# Reshaping a nanobody against a tail assembly chaperone

The target was a tail assembly chaperone.

Target sequence: MEIELNINGEIKKFTRTKPLSLADTLLALELQLKQQKRAEKESETAKDLKDNLSDICEFLSKFFDNQFSLKEAYEGLDPKSIATVNRFVEQALGGEDENL

Starting nanobody, numbered sequentially along its chain: EVQLLESGGGEVQPGGSLRLSCAASGFTLSSTPTSWYRQAPGKQREWVSTIIGRRLIYYAESVKGRFTISRDNAKNTLYLQMSSLRAEDTAVYYCAAASPDKEYNFFYWKHNMDYWGQGTLVTVKP

In silico complex, binder last:
């Protein structure tokens, strides 16, 4: 599993090679719980939106063994890569019919 | 041409069940966040449930534990299985999807629905 971040103007590639474990499932479940609680709110504030993005970047950093910080993920992740992050979350939850 | 076409609405007794369907054409449902919304008479449209991919599933507090969203990718069809229905569930139910061009904004699915069906009426008798 790989992700690219723009860090200080350079595209850097990070790789995760270890097998998925229940620790990864817990990270994904914690993210889902936060997103579920936020989605239940009748009205979302600007802080809620920022917290959601921060939570996603925290998941990504931990999923890649802190090879990059939350701040580096937030500042360096191409918006087009969000679909890839969603796939990582699904795989951690047991997405067996995905090939990666 | 993008179309979302809901069906399965009707009248039901309290505690009853219904399954809503939303057939999509002109795009692939699995490529983007897809949702159910509802609007009761005289009220604002409210979010009910969203599915992103296969396992990213979210519900409004008022329906959690009673409603189940699902998708059949082969039929390109979104479902809402409703159970333990109550009078306050009476509404027109709408299927909605974000544009595939906007999948970069998956964080904002509640604010990012571009395609809407015509709706299907669910009436739960008092």

All structures and binding changes were computed rather than measured, and reflect how a structure prediction model judged each variant's interface.

## CDR2 and CDR3 against the target's helices

Step 1 paired the swaps R54->A and F107->H. Binder R54 had formed salt bridges with target D97 and E98, while F107 lay against target L53, I56 and I82. Predicted affinity hardly moved, and neither swap was kept. A54 preserved a backbone hydrogen bond to target E90, and H107 turned toward target R38, E44, L49 and N52. Its new hydrogen bond to E44 may have offset the lost contacts.

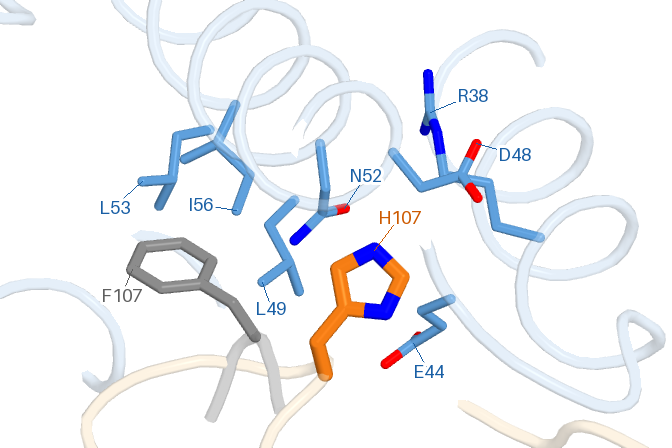
F107->H near target E44, L49 and L53, with the old side chain gray, the new one orange and target residues blue. Here and below, any dashes link polar atoms that lie close in one sampled model; the text follows the consensus of the predictions, so the two can differ.

Step 2 made the swap G53->E in CDR2, where the glycine had only grazed target E90. Predicted affinity rose, making this the best design so far. E53 packed against E90, as did binder R55. Since two glutamates should repel, the benefit probably came from filling space beside the helix.

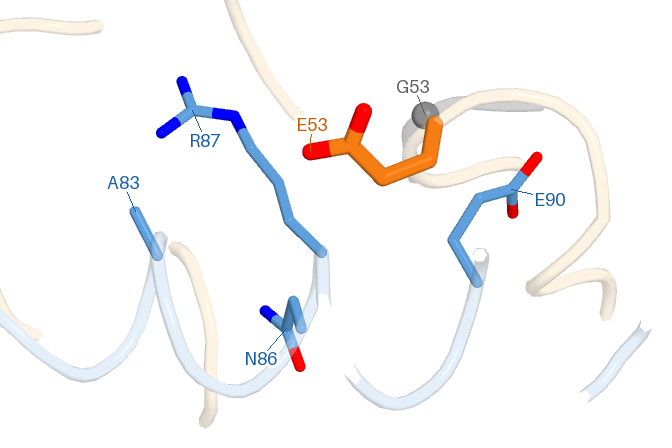
G53->E beside target N86, R87 and E90.

Step 3 tried Y58->T. The tyrosine had rested on target Q32, Q35 and Q36, hydrogen-bonding to Q35. Predicted affinity fell sharply, and the swap was dropped. The variant could not be placed reliably on the target. Threonine was plausibly too short to cover the glutamines as the ring had.

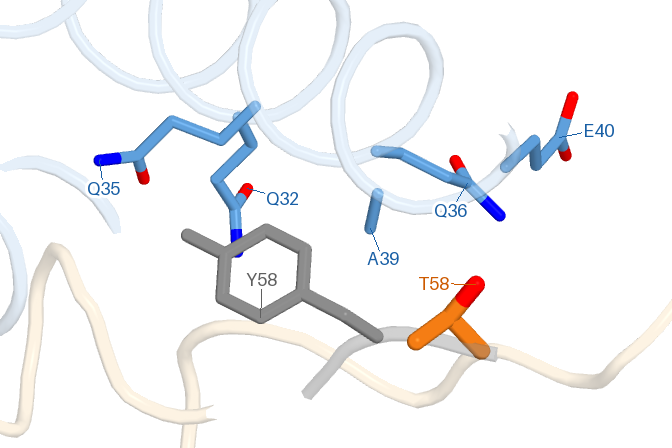
Y58->T with target Q32, Q35 and Q36.

In step 4, R55->K replaced an arginine that touched target E90, L93 and G94 and hydrogen-bonded to the G94 backbone. With predicted affinity about level, R55 stayed. Lysine lost the bond to G94 but retained similar packing and the bonds from its own backbone to target Q32 and E90, suggesting that arginine's tip was dispensable.

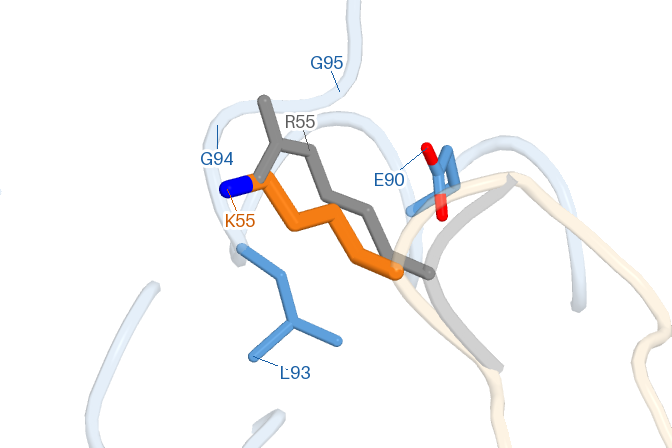
R55->K beside target E90, L93, G94 and G95.

Step 5 brought H111->N to CDR3, where histidine had leaned on target E44 and hydrogen-bonded to it. The swap made little difference to predicted affinity and was not retained. Asparagine only brushed target E42 and E44, so the histidine's hold on this loop probably contributed little.

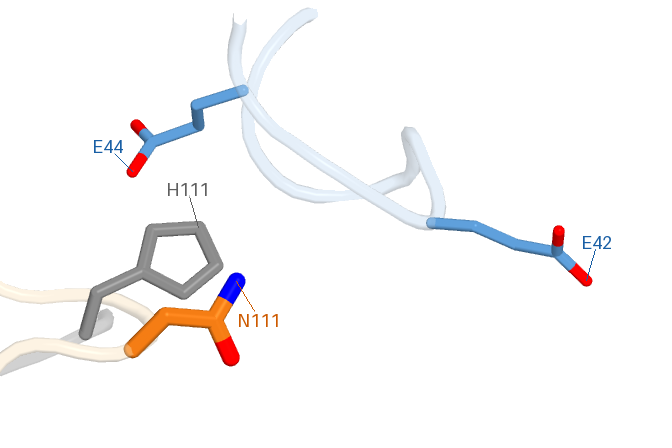
H111->N near target E42 and E44.

Step 6 tested R55->T, again replacing the arginine that reached target E90, L93 and G94. Predicted affinity fell, and arginine remained. Threonine hydrogen-bonded to E90 but lost L93, G94 and the backbone bond to target Q32, while binder F106 lost its backbone bond to target N86. A side chain branching so near the backbone may have suited this turn poorly.

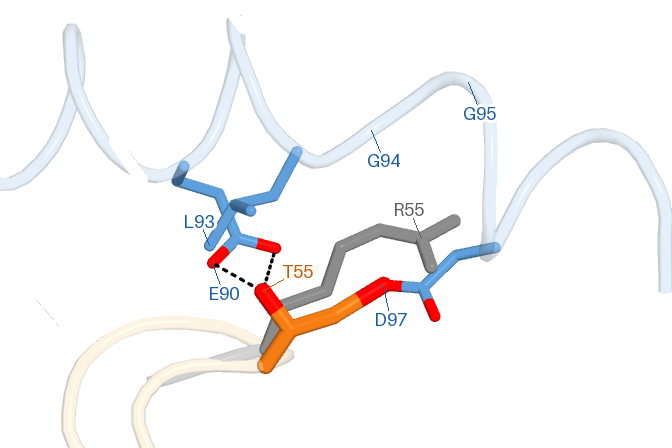
R55->T with target E90, L93 and G94.

## Around target E90 and the K41–E44 loop

Step 7 combined E53->R and F107->L. Binder E53 had touched target E90, and F107 had contacted target L53 and I82, with a backbone bond to N52. Predicted affinity held steady, and the pair was set aside. R53 spread across target N86, R87 and E90, while L107 lay toward target R38, E44, L49 and N52. Repulsion from R87 or the lost hydrophobic contacts may have cancelled any gain.

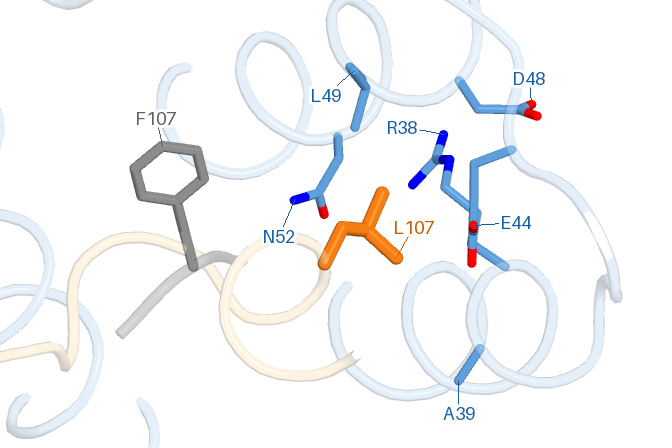
F107->L near target R38, E44, L49 and N52, with the old binder laid onto the new pose.

Step 8 introduced E53->K, E103->F and F106->T. Binder E53 had met target E90, E103 had met P79 and K80, and F106 had met A83 and N86. Predicted affinity was essentially unchanged, and none was kept. K53 still touched E90, F103 reached A83, and T106 made no lasting contact. The new ring at 103 may have partly stood in for the one removed at 106.

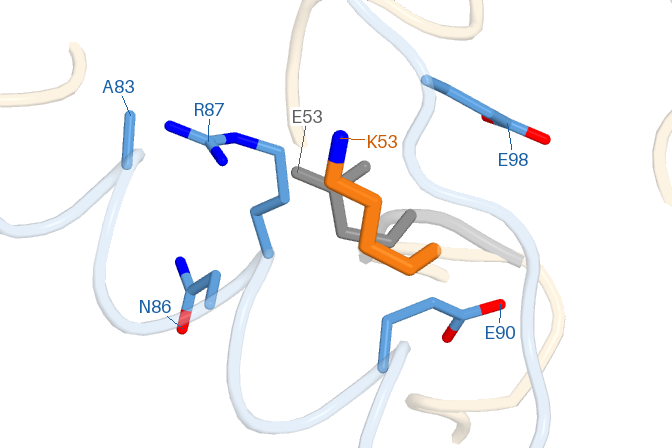
E53->K beside target N86, R87 and E90.

Step 9 made E53->Y, R54->Y and K110->R. Binder E53 had rested on target E90, R54 now only skimmed the target, and K110 had hydrogen-bonded to the backbone of target A39 and K41. Little happened to predicted affinity, so the step 2 design stood. Both tyrosines packed against E90, and R110 formed a salt bridge with target E44. Losses at target A39, Q32 and N86 perhaps balanced these additions.

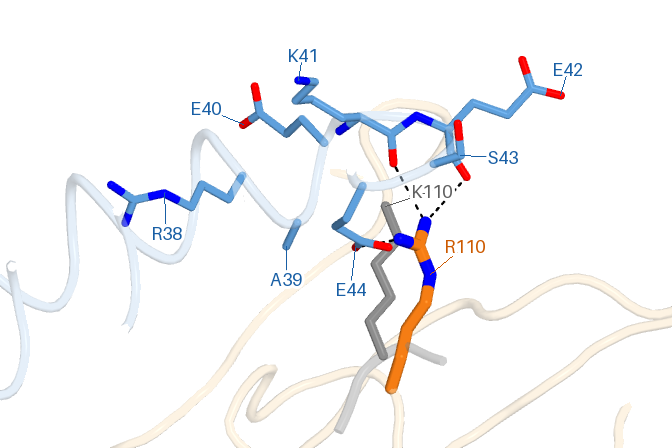
K110->R with target A39, K41 and E44.

Step 10 grouped I52->V, Y59->R and H111->A. Binder I52 had lightly touched target N86, the Y59 backbone had bonded to target Q36, and H111 had held target E44. Predicted affinity fell, and all were discarded. V52 and R59 kept the old contacts, A111 lost E44, and binder K64 lost its salt bridge to target E40. Since step 5 had tolerated losing the E44 bond, the cost may have arisen elsewhere, but no swap was isolated.

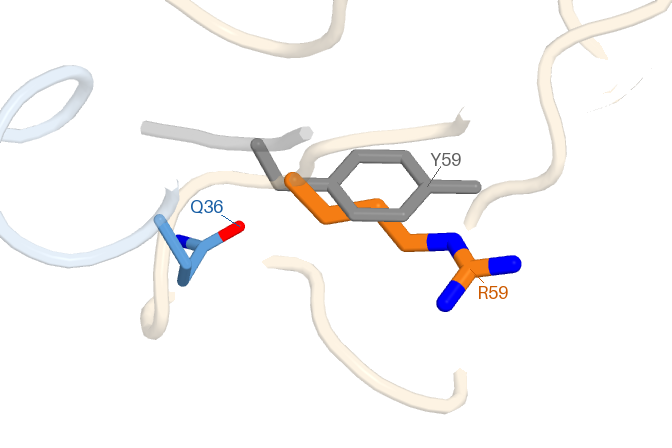
Y59->R beside target Q36.

Step 11 joined E53->S, R55->N and F107->L. Binder E53 had touched target E90, R55 had stretched from E90 to G94, and F107 had sat on target L53 and I82. Predicted affinity rose, and all three entered the best design so far. S53 and N55 each hydrogen-bonded to E90, N55 still reached target L93, and L107 stayed on L53 and I82, unlike in step 7. Small neutral donors plausibly suited the E90 carboxylate, though the credit could not be divided.

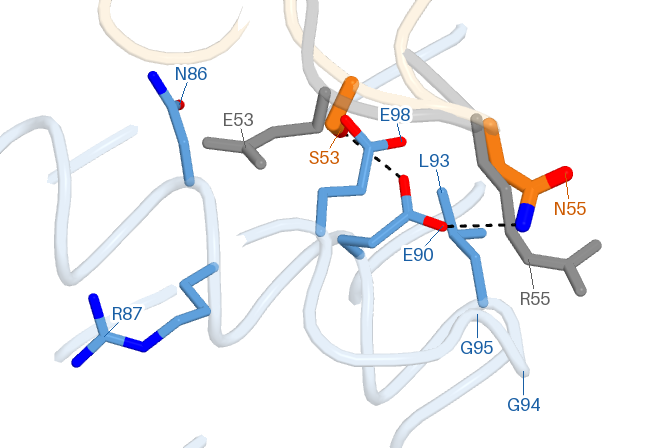
R55->N and E53->S around target N86, E90 and L93.

Step 12 added S53->R and K110->H. The serine had hydrogen-bonded to target E90, and the lysine to the backbone of target A39 and K41. A rise in predicted affinity carried both forward. R53 formed a salt bridge with E90 and lay along target N86 and R87. H110 settled against target Q35, R38 and A39, hydrogen-bonding to Q35, and framework W47 gained contact with target Q36 and E40. A closer fit along both helices may explain the gain, although neither swap was tested alone.

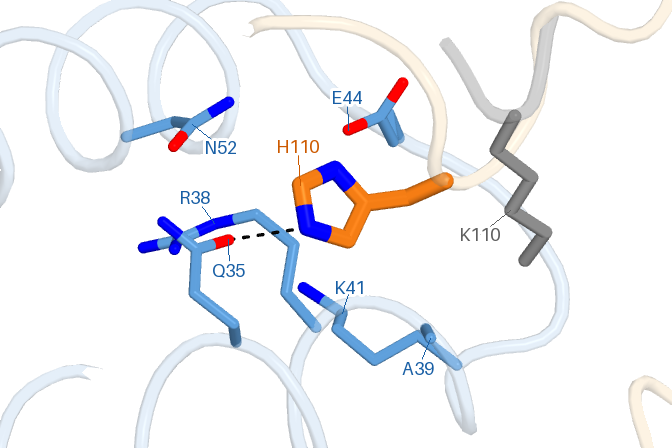
K110->H among target Q35, R38, A39 and K41.

## The glutamine-rich helix and the L49–N52 patch

Step 13 applied Y58->F, E103->I and Y108->F. Binder Y58 had covered target Q32 and Q35, E103 had touched target K80, and Y108 had lain on target L49 and N52, bonding to the L49 backbone. Predicted affinity fell steeply, and the swaps were rejected. No dependable pose emerged. Removing the tyrosine hydroxyls was a possible cause, but could not be separated from the change at 103.

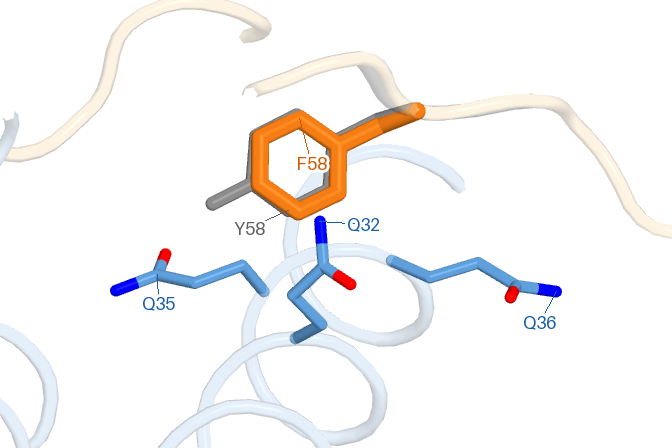
Y58->F near target Q32, Q35 and Q36, with the variant laid onto the earlier design's pose.

Step 14 comprised R53->N, Y59->R and Y108->R. Binder R53 had paired with target E90, Y59 had grazed target Q36 and E40, and Y108 had covered target L49 and N52. A large fall in predicted affinity left the step 12 design in place. N53 offered E90 only a hydrogen bond, and R59 remained peripheral. R108 gained a salt bridge to target E44 but gave up N52 and the L49 backbone bond. The new charge pair apparently could not make up for the other changes.

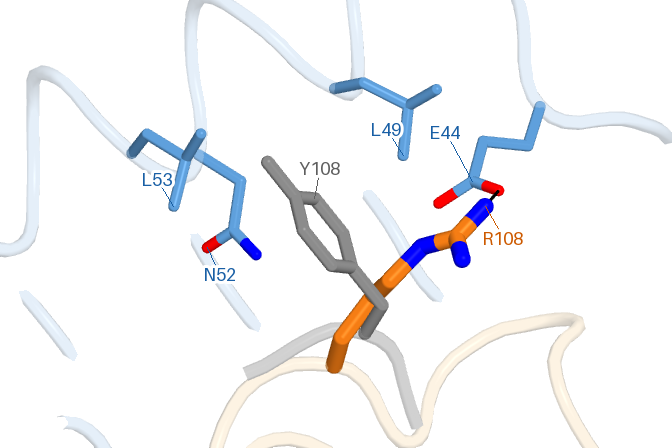
Y108->R with target E44, L49 and N52.

Step 15 made Y58->S alone, removing the ring from target Q32 and Q35. Predicted affinity fell heavily, and tyrosine was retained. The binder shifted: S58 bonded to the backbone of target A39, and binder W47 lost its hold on target Q36, A39 and E40. The tyrosine therefore seemed to help position the neighbouring framework.

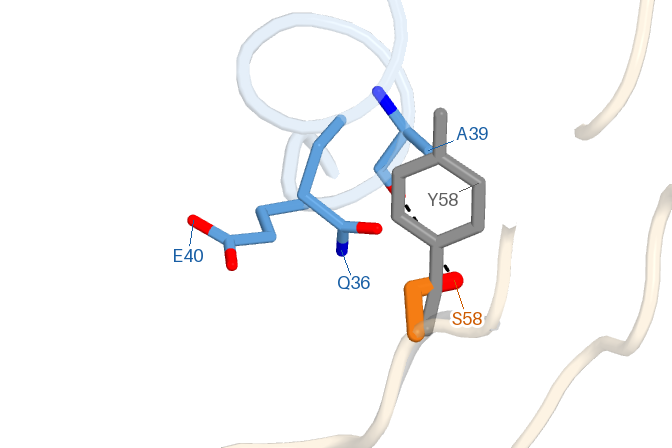
Y58->S near target Q36, A39 and E40, with the old binder laid onto the new pose.

Step 16 isolated Y58->F, taking only the hydroxyl from the ring on target Q32 and Q35. Predicted affinity fell far below that of the best design so far, and the swap was dropped. Phenylalanine still touched both glutamines, but binder I52, L56 and F106 lost packing on target N86, V89 and I82, respectively. The hydroxyl may have helped seat the binder on this polar surface. Its earlier bond to Q35 was not evident in the step 12 design, however, so the contacts did not fully explain the loss.

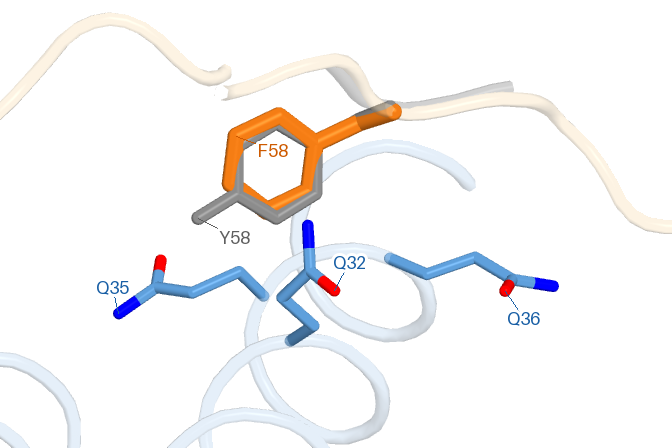
Y58->F against target Q32, Q35 and Q36.

Step 17 paired Y59->L with H110->W. Binder Y59 had scarcely reached target Q36 and E40, whereas H110 had nestled against target Q35, R38 and A39. Predicted affinity fell sharply, and neither was adopted. L59 stayed marginal. W110 reached target N52 and traded the Q35 hydrogen bond for one to target E44, while binder I52, F106 and L107 lost contacts. The larger ring may have crowded CDR3, though L59 could also have contributed.

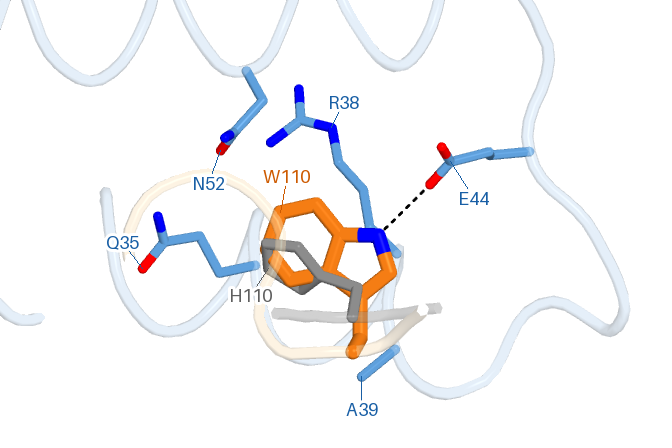
H110->W among target Q35, R38, E44 and N52.

Step 18 combined I52->R, F106->N and Y108->A. Binder I52 had touched target N86, F106 had met target I82 and N86, and Y108 had engaged target L49 and N52. The fall in predicted affinity was large, and the swaps were discarded. The binder's placement was too uncertain to reveal new contacts. Stripping two aromatic rings while introducing a bulky charge may have disrupted the fit.

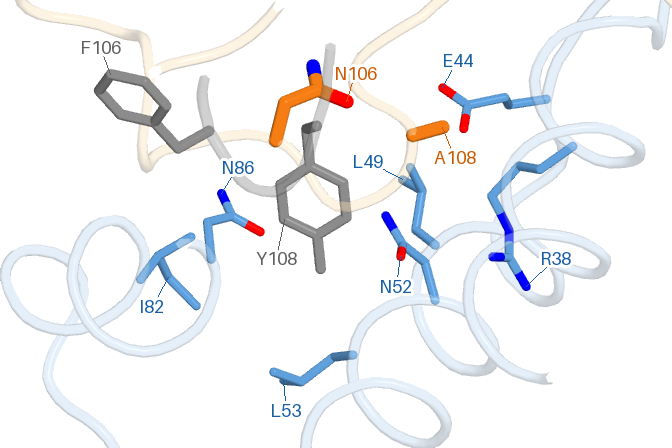
F106->N and Y108->A near target L49, N52, I82 and N86, with the variant laid onto the earlier design's pose.

## The whole interface

The overall best was the step 12 design, carrying G53->R, R55->N, F107->L and K110->H. Its interface was confidently modelled, and its predicted affinity stood far above the start's.

Final sequence: EVQLLESGGGEVQPGGSLRLSCAASGFTLSSTPTSWYRQAPGKQREWVSTIIRRNLIYYAESVKGRFTISRDNAKNTLYLQMSSLRAEDTAVYYCAAASPDKEYNFLYWHHNMDYWGQGTLVTVKP

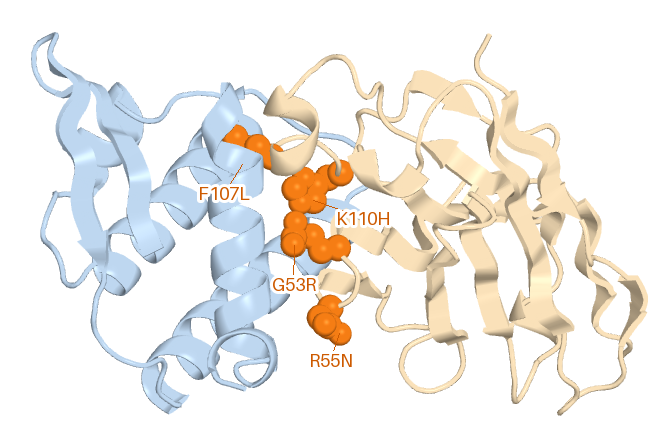
The final complex, with the target pale blue, the binder pale orange and side chains that differ from the start as orange spheres.

The predictions most clearly favored tyrosine at binder position 58, against target Q32 and Q35, with framework W47 resting on the same helix. Near target E90, they favored a side chain over glycine at binder 53, with arginine there and asparagine at 55 in the best combination. In CDR3, they favored a hydrophobic leucine at 107 against target L53 and I82, tyrosine at 108 on target L49 and N52, and a compact, hydrogen-bonding histidine at 110 beside target Q35. The choices at 53, 55 and in CDR3 rested largely on grouped swaps and were less certain.

The predictions disfavored threonine, serine and even phenylalanine at binder 58, as well as threonine at 55. Every combination that altered binder I52, Y59 or Y108 also lowered predicted affinity, including the one with tryptophan at 110, and added bonds to target E44 never accompanied a predicted gain.